A lysine on one of the target's strands offers a partner both a hydrocarbon stem to lean on and a charged tip to pair with. The target is a YbjN domain-containing protein from Oscillatoriophycideae, and its partner here is a helical minibinder of 75 residues.

Target sequence: MAEAFDRLTIGMTEKILGYVSSSYKEIGNRTYVFVIDDVKVLLVNNGSSLQFRANFNGDHSLSKANEWNETKRFTRCYVESDGSIVLEADYSFDGGFTIENLVNFLEIFKVSLQTFCSEVL

Starting binder: NKYEYTKEELEEIKSYKLLFIKVFEKAKYDNGGSEDIIDYYFEFMSDLANALKRGIESDSIIFFIKFKISQLRRM

Modelled complex:
């Protein structure tokens, strides 16, 4: 049975990122930038949860964002006031987590991001 | 080798930093000087200074600043 945790350490974060990215850097307190298929992604650890977030500049379609949210699971997207579009997902640490849980969460985001780049962008 | 920013890169980073400050001043005014808003500002400035000292790519820094602006607007 895999060990369960309630706190995500720097060492765990780097282990998880090593599964999907050839490069990553800590850019702020508990915040990392890394790359999936030439797309920059943030990993944000706010203490009680983990967020993945990608942002794409431009003037993006509200209707395509809504269609994504209606038809896709596991992530959400939205268009910001400057026209850029965000894809993000969150994982709560409440009840504990395993490293395998977080690796799976990252893999789901990776697949979602690949689909997002194909269908929305 | 240590990453060196071009003048254009530094000016672009500066413009986003100034945008963050503008959003912060409005949030501080709207929030009556909340300690959470003030702490957020100082953490951001520290993180930005450290990222620059470490030579993190300018487009990654700008991506980070845009994220911090977005979060600040929701506070």
């Amino acid at each position: 049975m895999a060990e369960a945790f309630d706190r995500l350490t720097i060492g765990m974060t780097e282990k998880i990122l090593g599964y999907v990215s050839s490069s990553y850097k800590e850019i702020g307190n508990r915040t990392y930038v890394f790359v999936i298929d030439d797309v920059k992604v943030l990993l944000v650890n706010n203490g009680s949860s983990l967020q993945f977030r990608a942002n794409f500049n431009g003037d993006h379609s509200l209707s395509k964002a809504n269609e994504w949210n209606e038809t896709k699971r596991f992530t959400r997207c939205y268009v910001e006031s400057d026209g850029s579009i965000v894809l993000e997902a969150d994982y709560s640490f409440d009840g504990g987590f395993t490293i395998e849980n977080l690796v799976n969460f990252l893999e789901i985001f990776k697949v979602s991001l690949q689909t997002f780049c194909s269908e929305v962008l | 080798n240590k990453y060196e920013y071009t003048k254009e890169e530094l000016e672009e980073i500066k413009s986003y930093k100034l945008l963050f400050i503008k959003v912060f001043e409005k949030a501080k005014y709207d929030n009556g000087g909340s300690e959470d808003i003030i702490d957020y500002y100082f953490e951001f400035m520290s993180d930005l200074a450290n990222a620059l000292k470490r030579g993190i790519e300018s487009d990654s820094i700008i991506f980070f600043i845009k994220f911090k602006i977005s979060q600040l607007r929701r506070m």

Every complex is a computed model, and every binding outcome is a prediction drawn from it, with nothing measured.

That lysine, K40, meets the binder's E57, D59, S60 and F63. Nearby, the binder's third helix lies across the target's strands, and its second helix reaches the target's loop residue N29. Each step alters the running best, initially the starting binder.

Problem: What is your best estimate: does E57R+F63Y strengthen, weaken or preserve binding?

Solution: Preserves it, by this prediction. In the binder's loop, R57 gives up the salt bridge to target K40, and binder S60 loses its hydrogen bond to that lysine. On the third helix, Y63 adds hydrogen bonds to the target backbone at K40 and N55. Gains and losses may cancel, and neither substitution is kept.

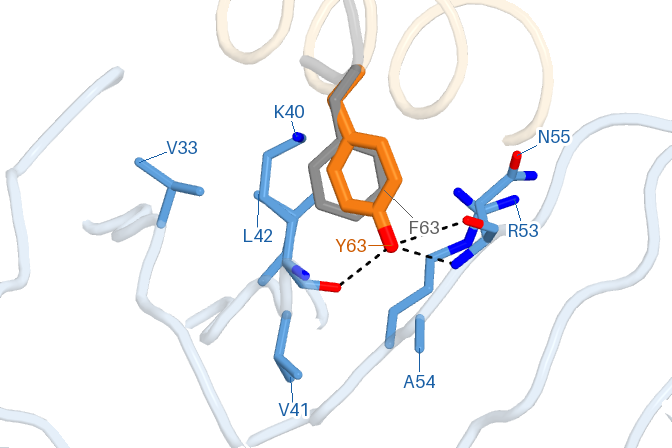
F63Y, with the old side chain gray, the new one orange, and target residues including K40, L42 and N55 blue. Dashes in these pictures mark polar contacts in a single prediction; the text goes by what most predictions agree on, which may be fewer bonds.

Problem: May I ask whether R74K reduces the binder's hold on the target?

Solution: No, the predicted hold is about the same. Near the end of the third helix, lysine keeps the hydrogen bond to target Y78 and gains a salt bridge with E80, but remains near the positive R53. Arginine stays.

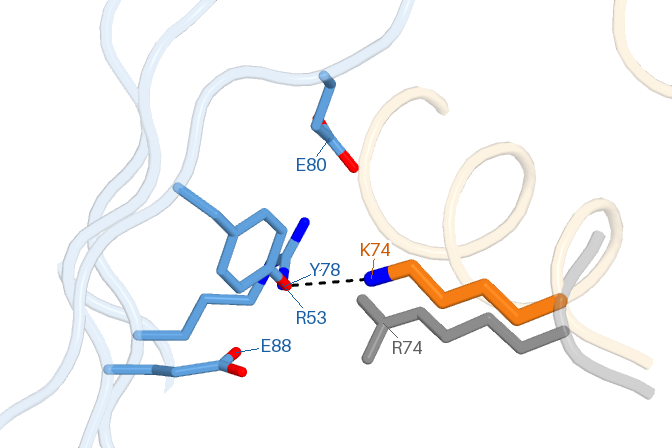
R74K beside target R53, Y78, E80 and E88.

Problem: Is the effect of D47T+F67W on affinity positive, negative or null?

Solution: Strongly negative, as computed. Beforehand, D47 on the second helix bonds to the backbone of target N29, and F67 on the third rests against target L42, V44 and R53. Afterward, the binder cannot be placed reliably, so contacts cannot tell us which substitution is responsible. Both are dropped.

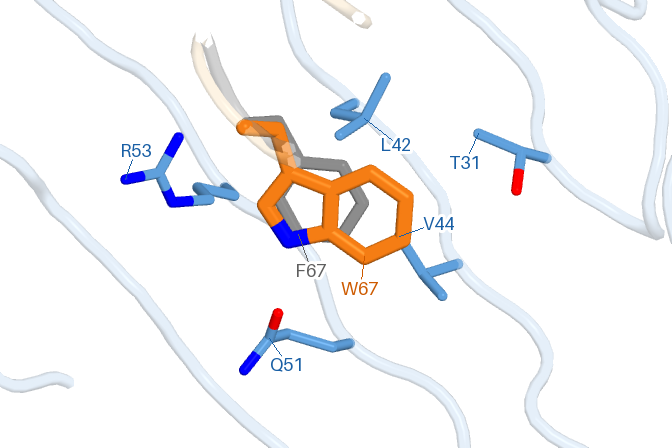
F67W with target L42, V44 and R53.

Problem: Does F67M render the binder less effective?

Solution: No, it is predicted to be more effective. Methionine touches the same target residues, L42, V44 and R53, and its flexible chain may fit them better than a ring. Binder K66 also trades a hydrogen bond to target N57 for one to S84 and a salt bridge with E80. F67M enters the running best.

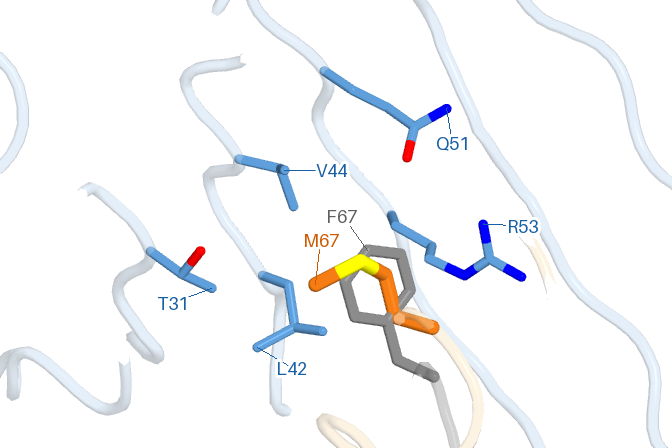
F67M with target L42, V44 and R53.

Problem: Would you estimate that F63Y, now alone, strengthens, weakens or preserves binding?

Solution: Weakens it, in the model. Tyrosine bonds to the backbone of target N55 and touches K40, but loses phenylalanine's packing against V41, R53 and A54. That may be a poor exchange in this setting, although the earlier pairing with E57R, before M67 arrived, comes out even. F63 stays.

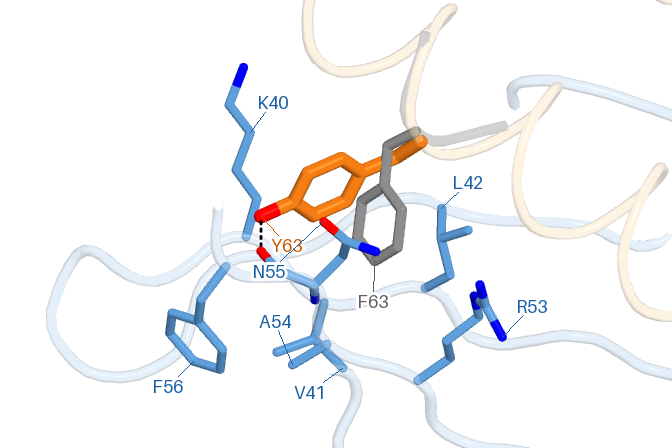
F63Y among target K40, V41, L42 and N55.

Problem: If I may ask, does I56F loosen the binder's hold?

Solution: No, the modelled hold becomes firmer. In the running best, this loop isoleucine touches only target I27, whereas phenylalanine spans K25, I27 and V33. The ring plausibly covers more nonpolar surface, and I56F is carried forward.

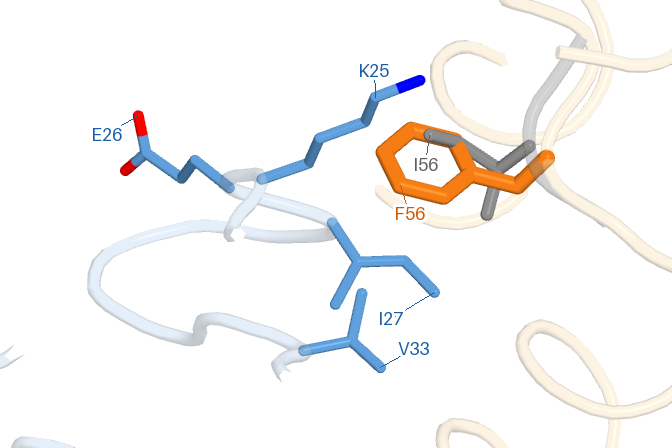
I56F beside target K25, I27 and V33.

Problem: Is the effect of D47E on affinity positive, negative or null?

Solution: Essentially null, by prediction. The longer acid still lies against target G28 and N29 and bonds to the N29 backbone. Its extra reach finds nothing new, and D47 remains.

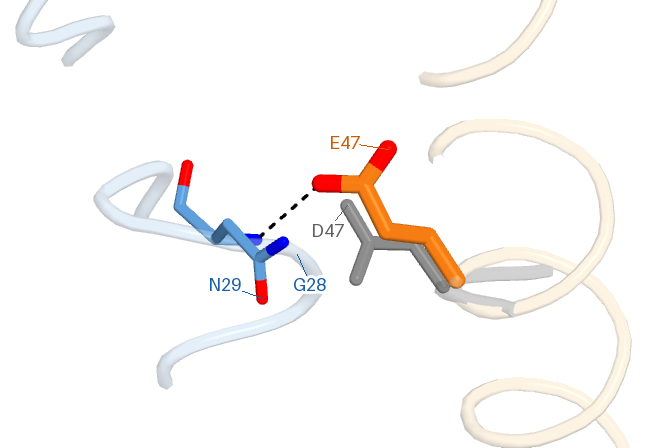
D47E beside target G28 and N29.

Problem: Does F63M+S70T make the binder less effective?

Solution: No, more effective, as modelled. Both sit on the third helix. M63 keeps target K40, V41 and L42 while letting go of R53, A54 and N55, and T70 keeps the hydrogen bond to R53 but loses the one to Y78. Binder R74 no longer sits close to target R53, which may ease repulsion. Neither substitution can be credited alone, and both join the running best.

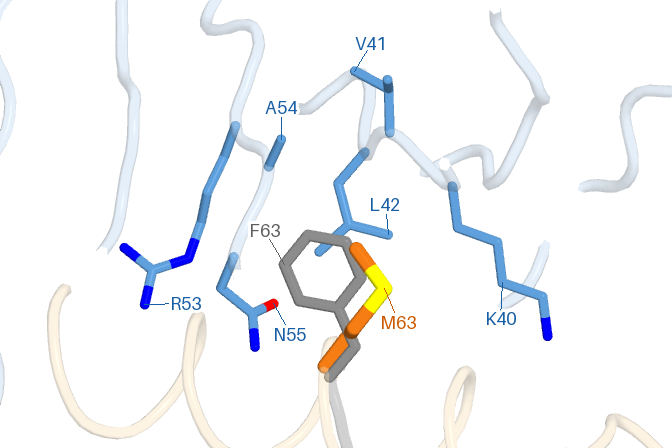
F63M among target K40, V41, L42 and R53.

Problem: By your estimate, does E43T strengthen, weaken or preserve binding?

Solution: Preserves it, by this prediction. On the second helix, glutamate touches and hydrogen-bonds to target N29, while the shorter threonine makes no lasting contact. That interaction seems to contribute little, though E43 is retained.

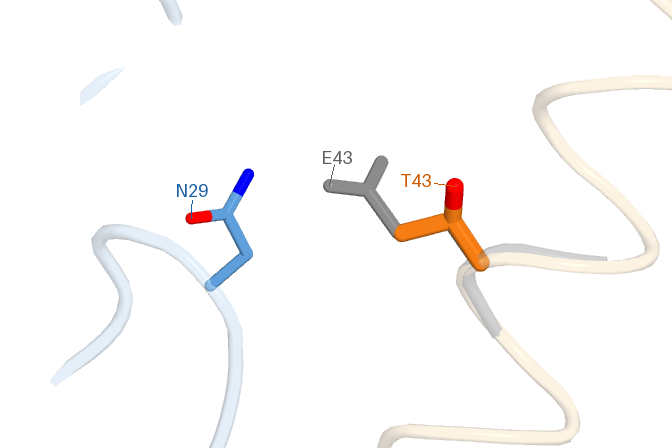
E43T near target N29.

Problem: Forgive my asking again, but does D47E reduce the hold of the present running best?

Solution: No, the computed hold is about unchanged. Either acid makes the same contacts with target G28 and N29, so this spot appears to accept both lengths. D47 stays.

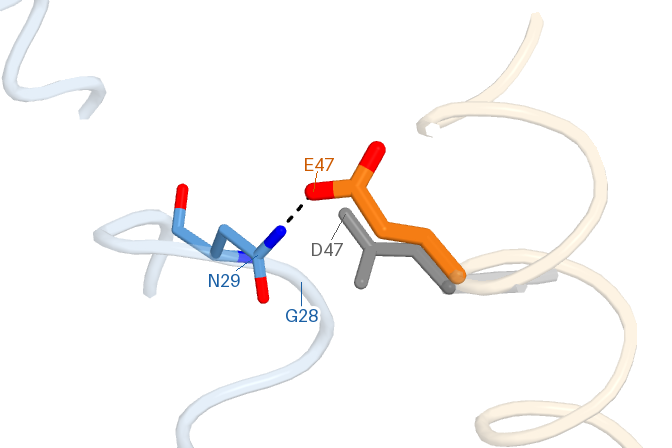
D47E with target G28 and N29.

Problem: Is the effect of S60N on affinity positive, negative or null?

Solution: Negative, by prediction. This third-helix serine hydrogen-bonds to target K40, whereas asparagine merely rests against it. Binder M63 also loses target V41, and binder T70 loses its bond to target R53, suggesting that the larger side chain shifts the helix. S60 is kept.

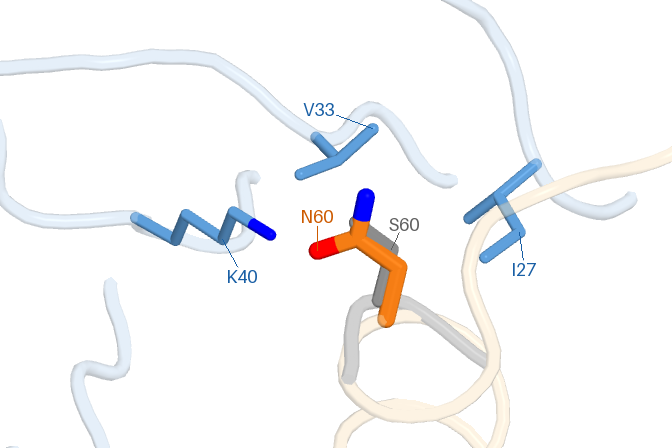
S60N beside target I27, V33 and K40.

Problem: Does E57P+M67Y render the binder less effective?

Solution: Yes, far less effective in the model. Proline only grazes target K40, forfeiting the salt bridge, while Y67 still meets L42, V44 and R53. Binder Q71 loses its bond to target N46, and binder R74 again nears target R53. A stiffened loop, the missing charge or the bulky ring could each contribute. Neither substitution is kept.

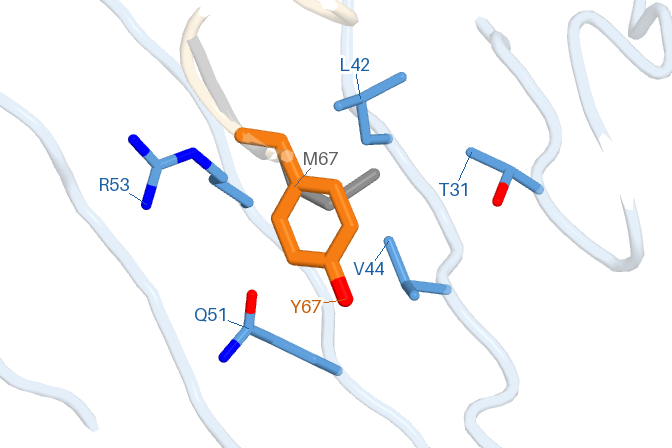
M67Y with target L42, V44 and R53.

Problem: What would you estimate for K66N: is binding strengthened, weakened or preserved?

Solution: Preserved, as computed. On the third helix, lysine forms salt bridges with target E80 and D82 and bonds to S84. Asparagine instead hydrogen-bonds to target R53, N55 and E80, apparently a comparable polar network. K66 remains.

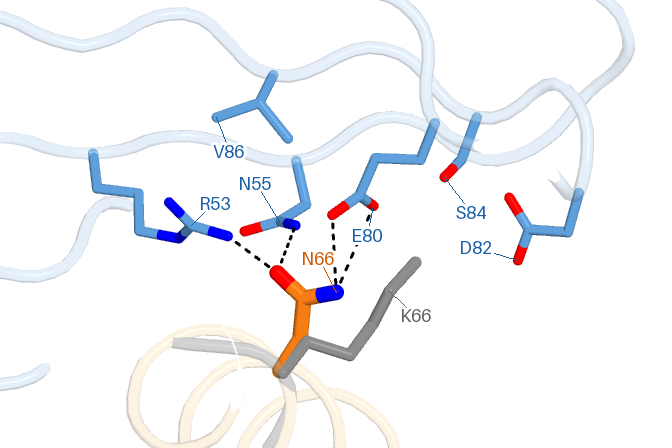
K66N among target R53, N55, E80, D82 and S84.

Problem: May I ask whether Y16W reduces the binder's hold?

Solution: No, the predicted hold is much the same. On the first helix, tyrosine's hydrogen bond to target D82 gives way to tryptophan's packing against that residue. Y16 stays.

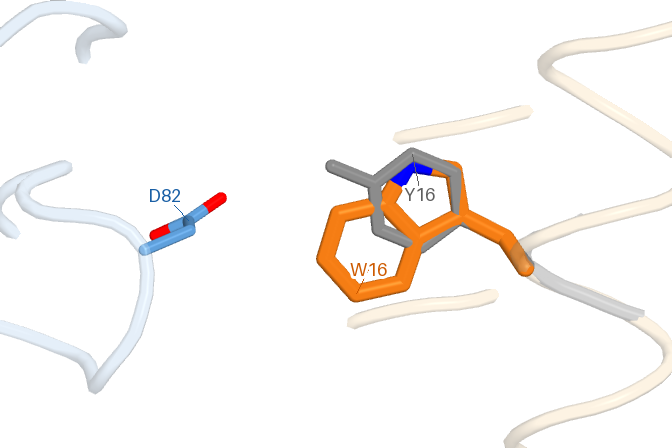
Y16W beside target D82.

Problem: Is the effect of R54Y on affinity positive, negative or null?

Solution: About null, in the model. This second-helix arginine bonds to the backbone of target E26, while tyrosine leans on K25, perhaps an even trade. R54 is retained.

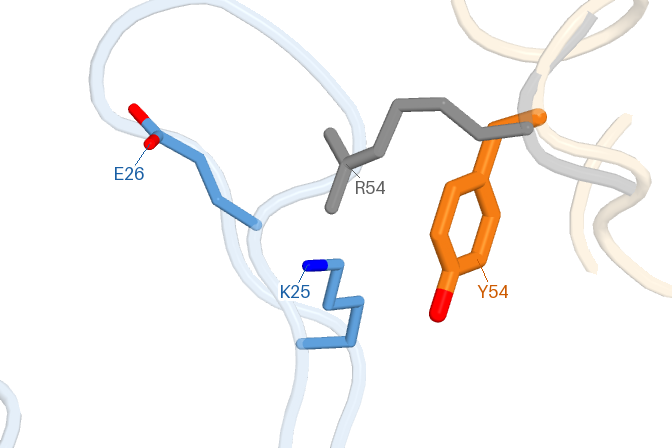
R54Y beside target K25 and E26.

Problem: Does E43M leave the binder less effective?

Solution: No, about equally effective, by prediction. Methionine touches target N29 without glutamate's hydrogen bond. As with threonine, the bond looks dispensable, and the running best is unchanged.

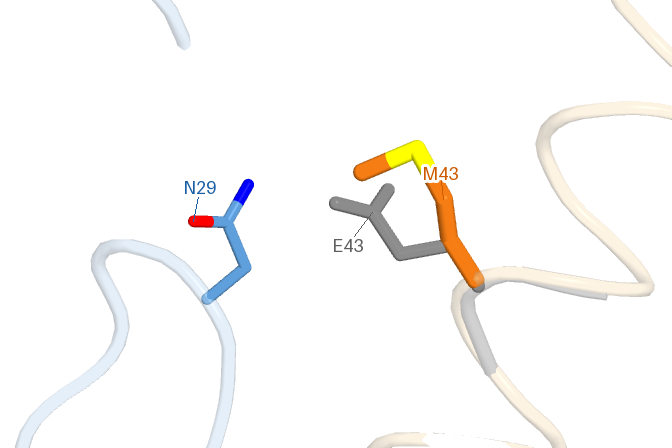
E43M near target N29.

Problem: What is your best estimate: does A51Y strengthen, weaken or preserve binding?

Solution: Weakens it greatly, by this prediction. Alanine on the second helix scarcely reaches target I27. Tyrosine presses against I27 and G28 and bonds to the I27 backbone, but binder D47 and R54 lose their bonds to the target backbone at N29 and E26. The ring probably wedges its neighbours away, and A51 stays.

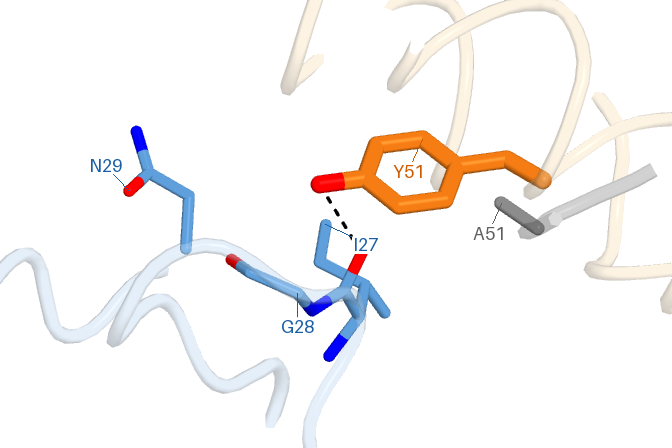
A51Y beside target I27, G28 and N29.

The best design overall carries I56F+F63M+M67 in place of F67, together with S70T. It is predicted to bind far better than the start, with a confidently modelled interface.

Final binder: NKYEYTKEELEEIKSYKLLFIKVFEKAKYDNGGSEDIIDYYFEFMSDLANALKRGFESDSIIMFIKMKITQLRRM

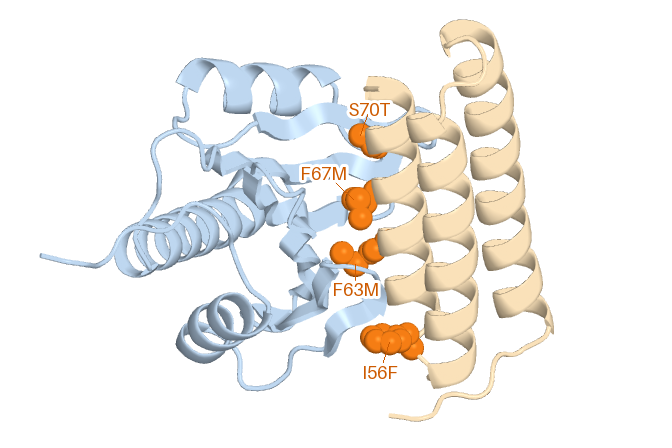
The whole final complex, with the target pale blue, the binder pale orange and side chains that differ from the start as orange spheres.

What, then, does this target want? The predictions favor nonpolar cover for its strands: an aromatic ring at binder position 56 over target K25, I27 and V33, and flexible methionine at 67 over target L42, V44 and R53. Methionine at 63 and threonine at 70 are favored as a pair. Binder F64, never varied, covers target I27, G28 and T31.

Around that core, the favored design surrounds target K40 with the binder's acidic E57 and D59 and its small, hydrogen-bonding S60. Either acid serves at binder position 47, and positions 16, 43, 54, 66 and 74 tolerate the alternatives tried. The predictions argue against bulk at 51, asparagine at 60 and tyrosine alone at 63. They also counsel caution with tryptophan or tyrosine at 67, although each appears only alongside another substitution.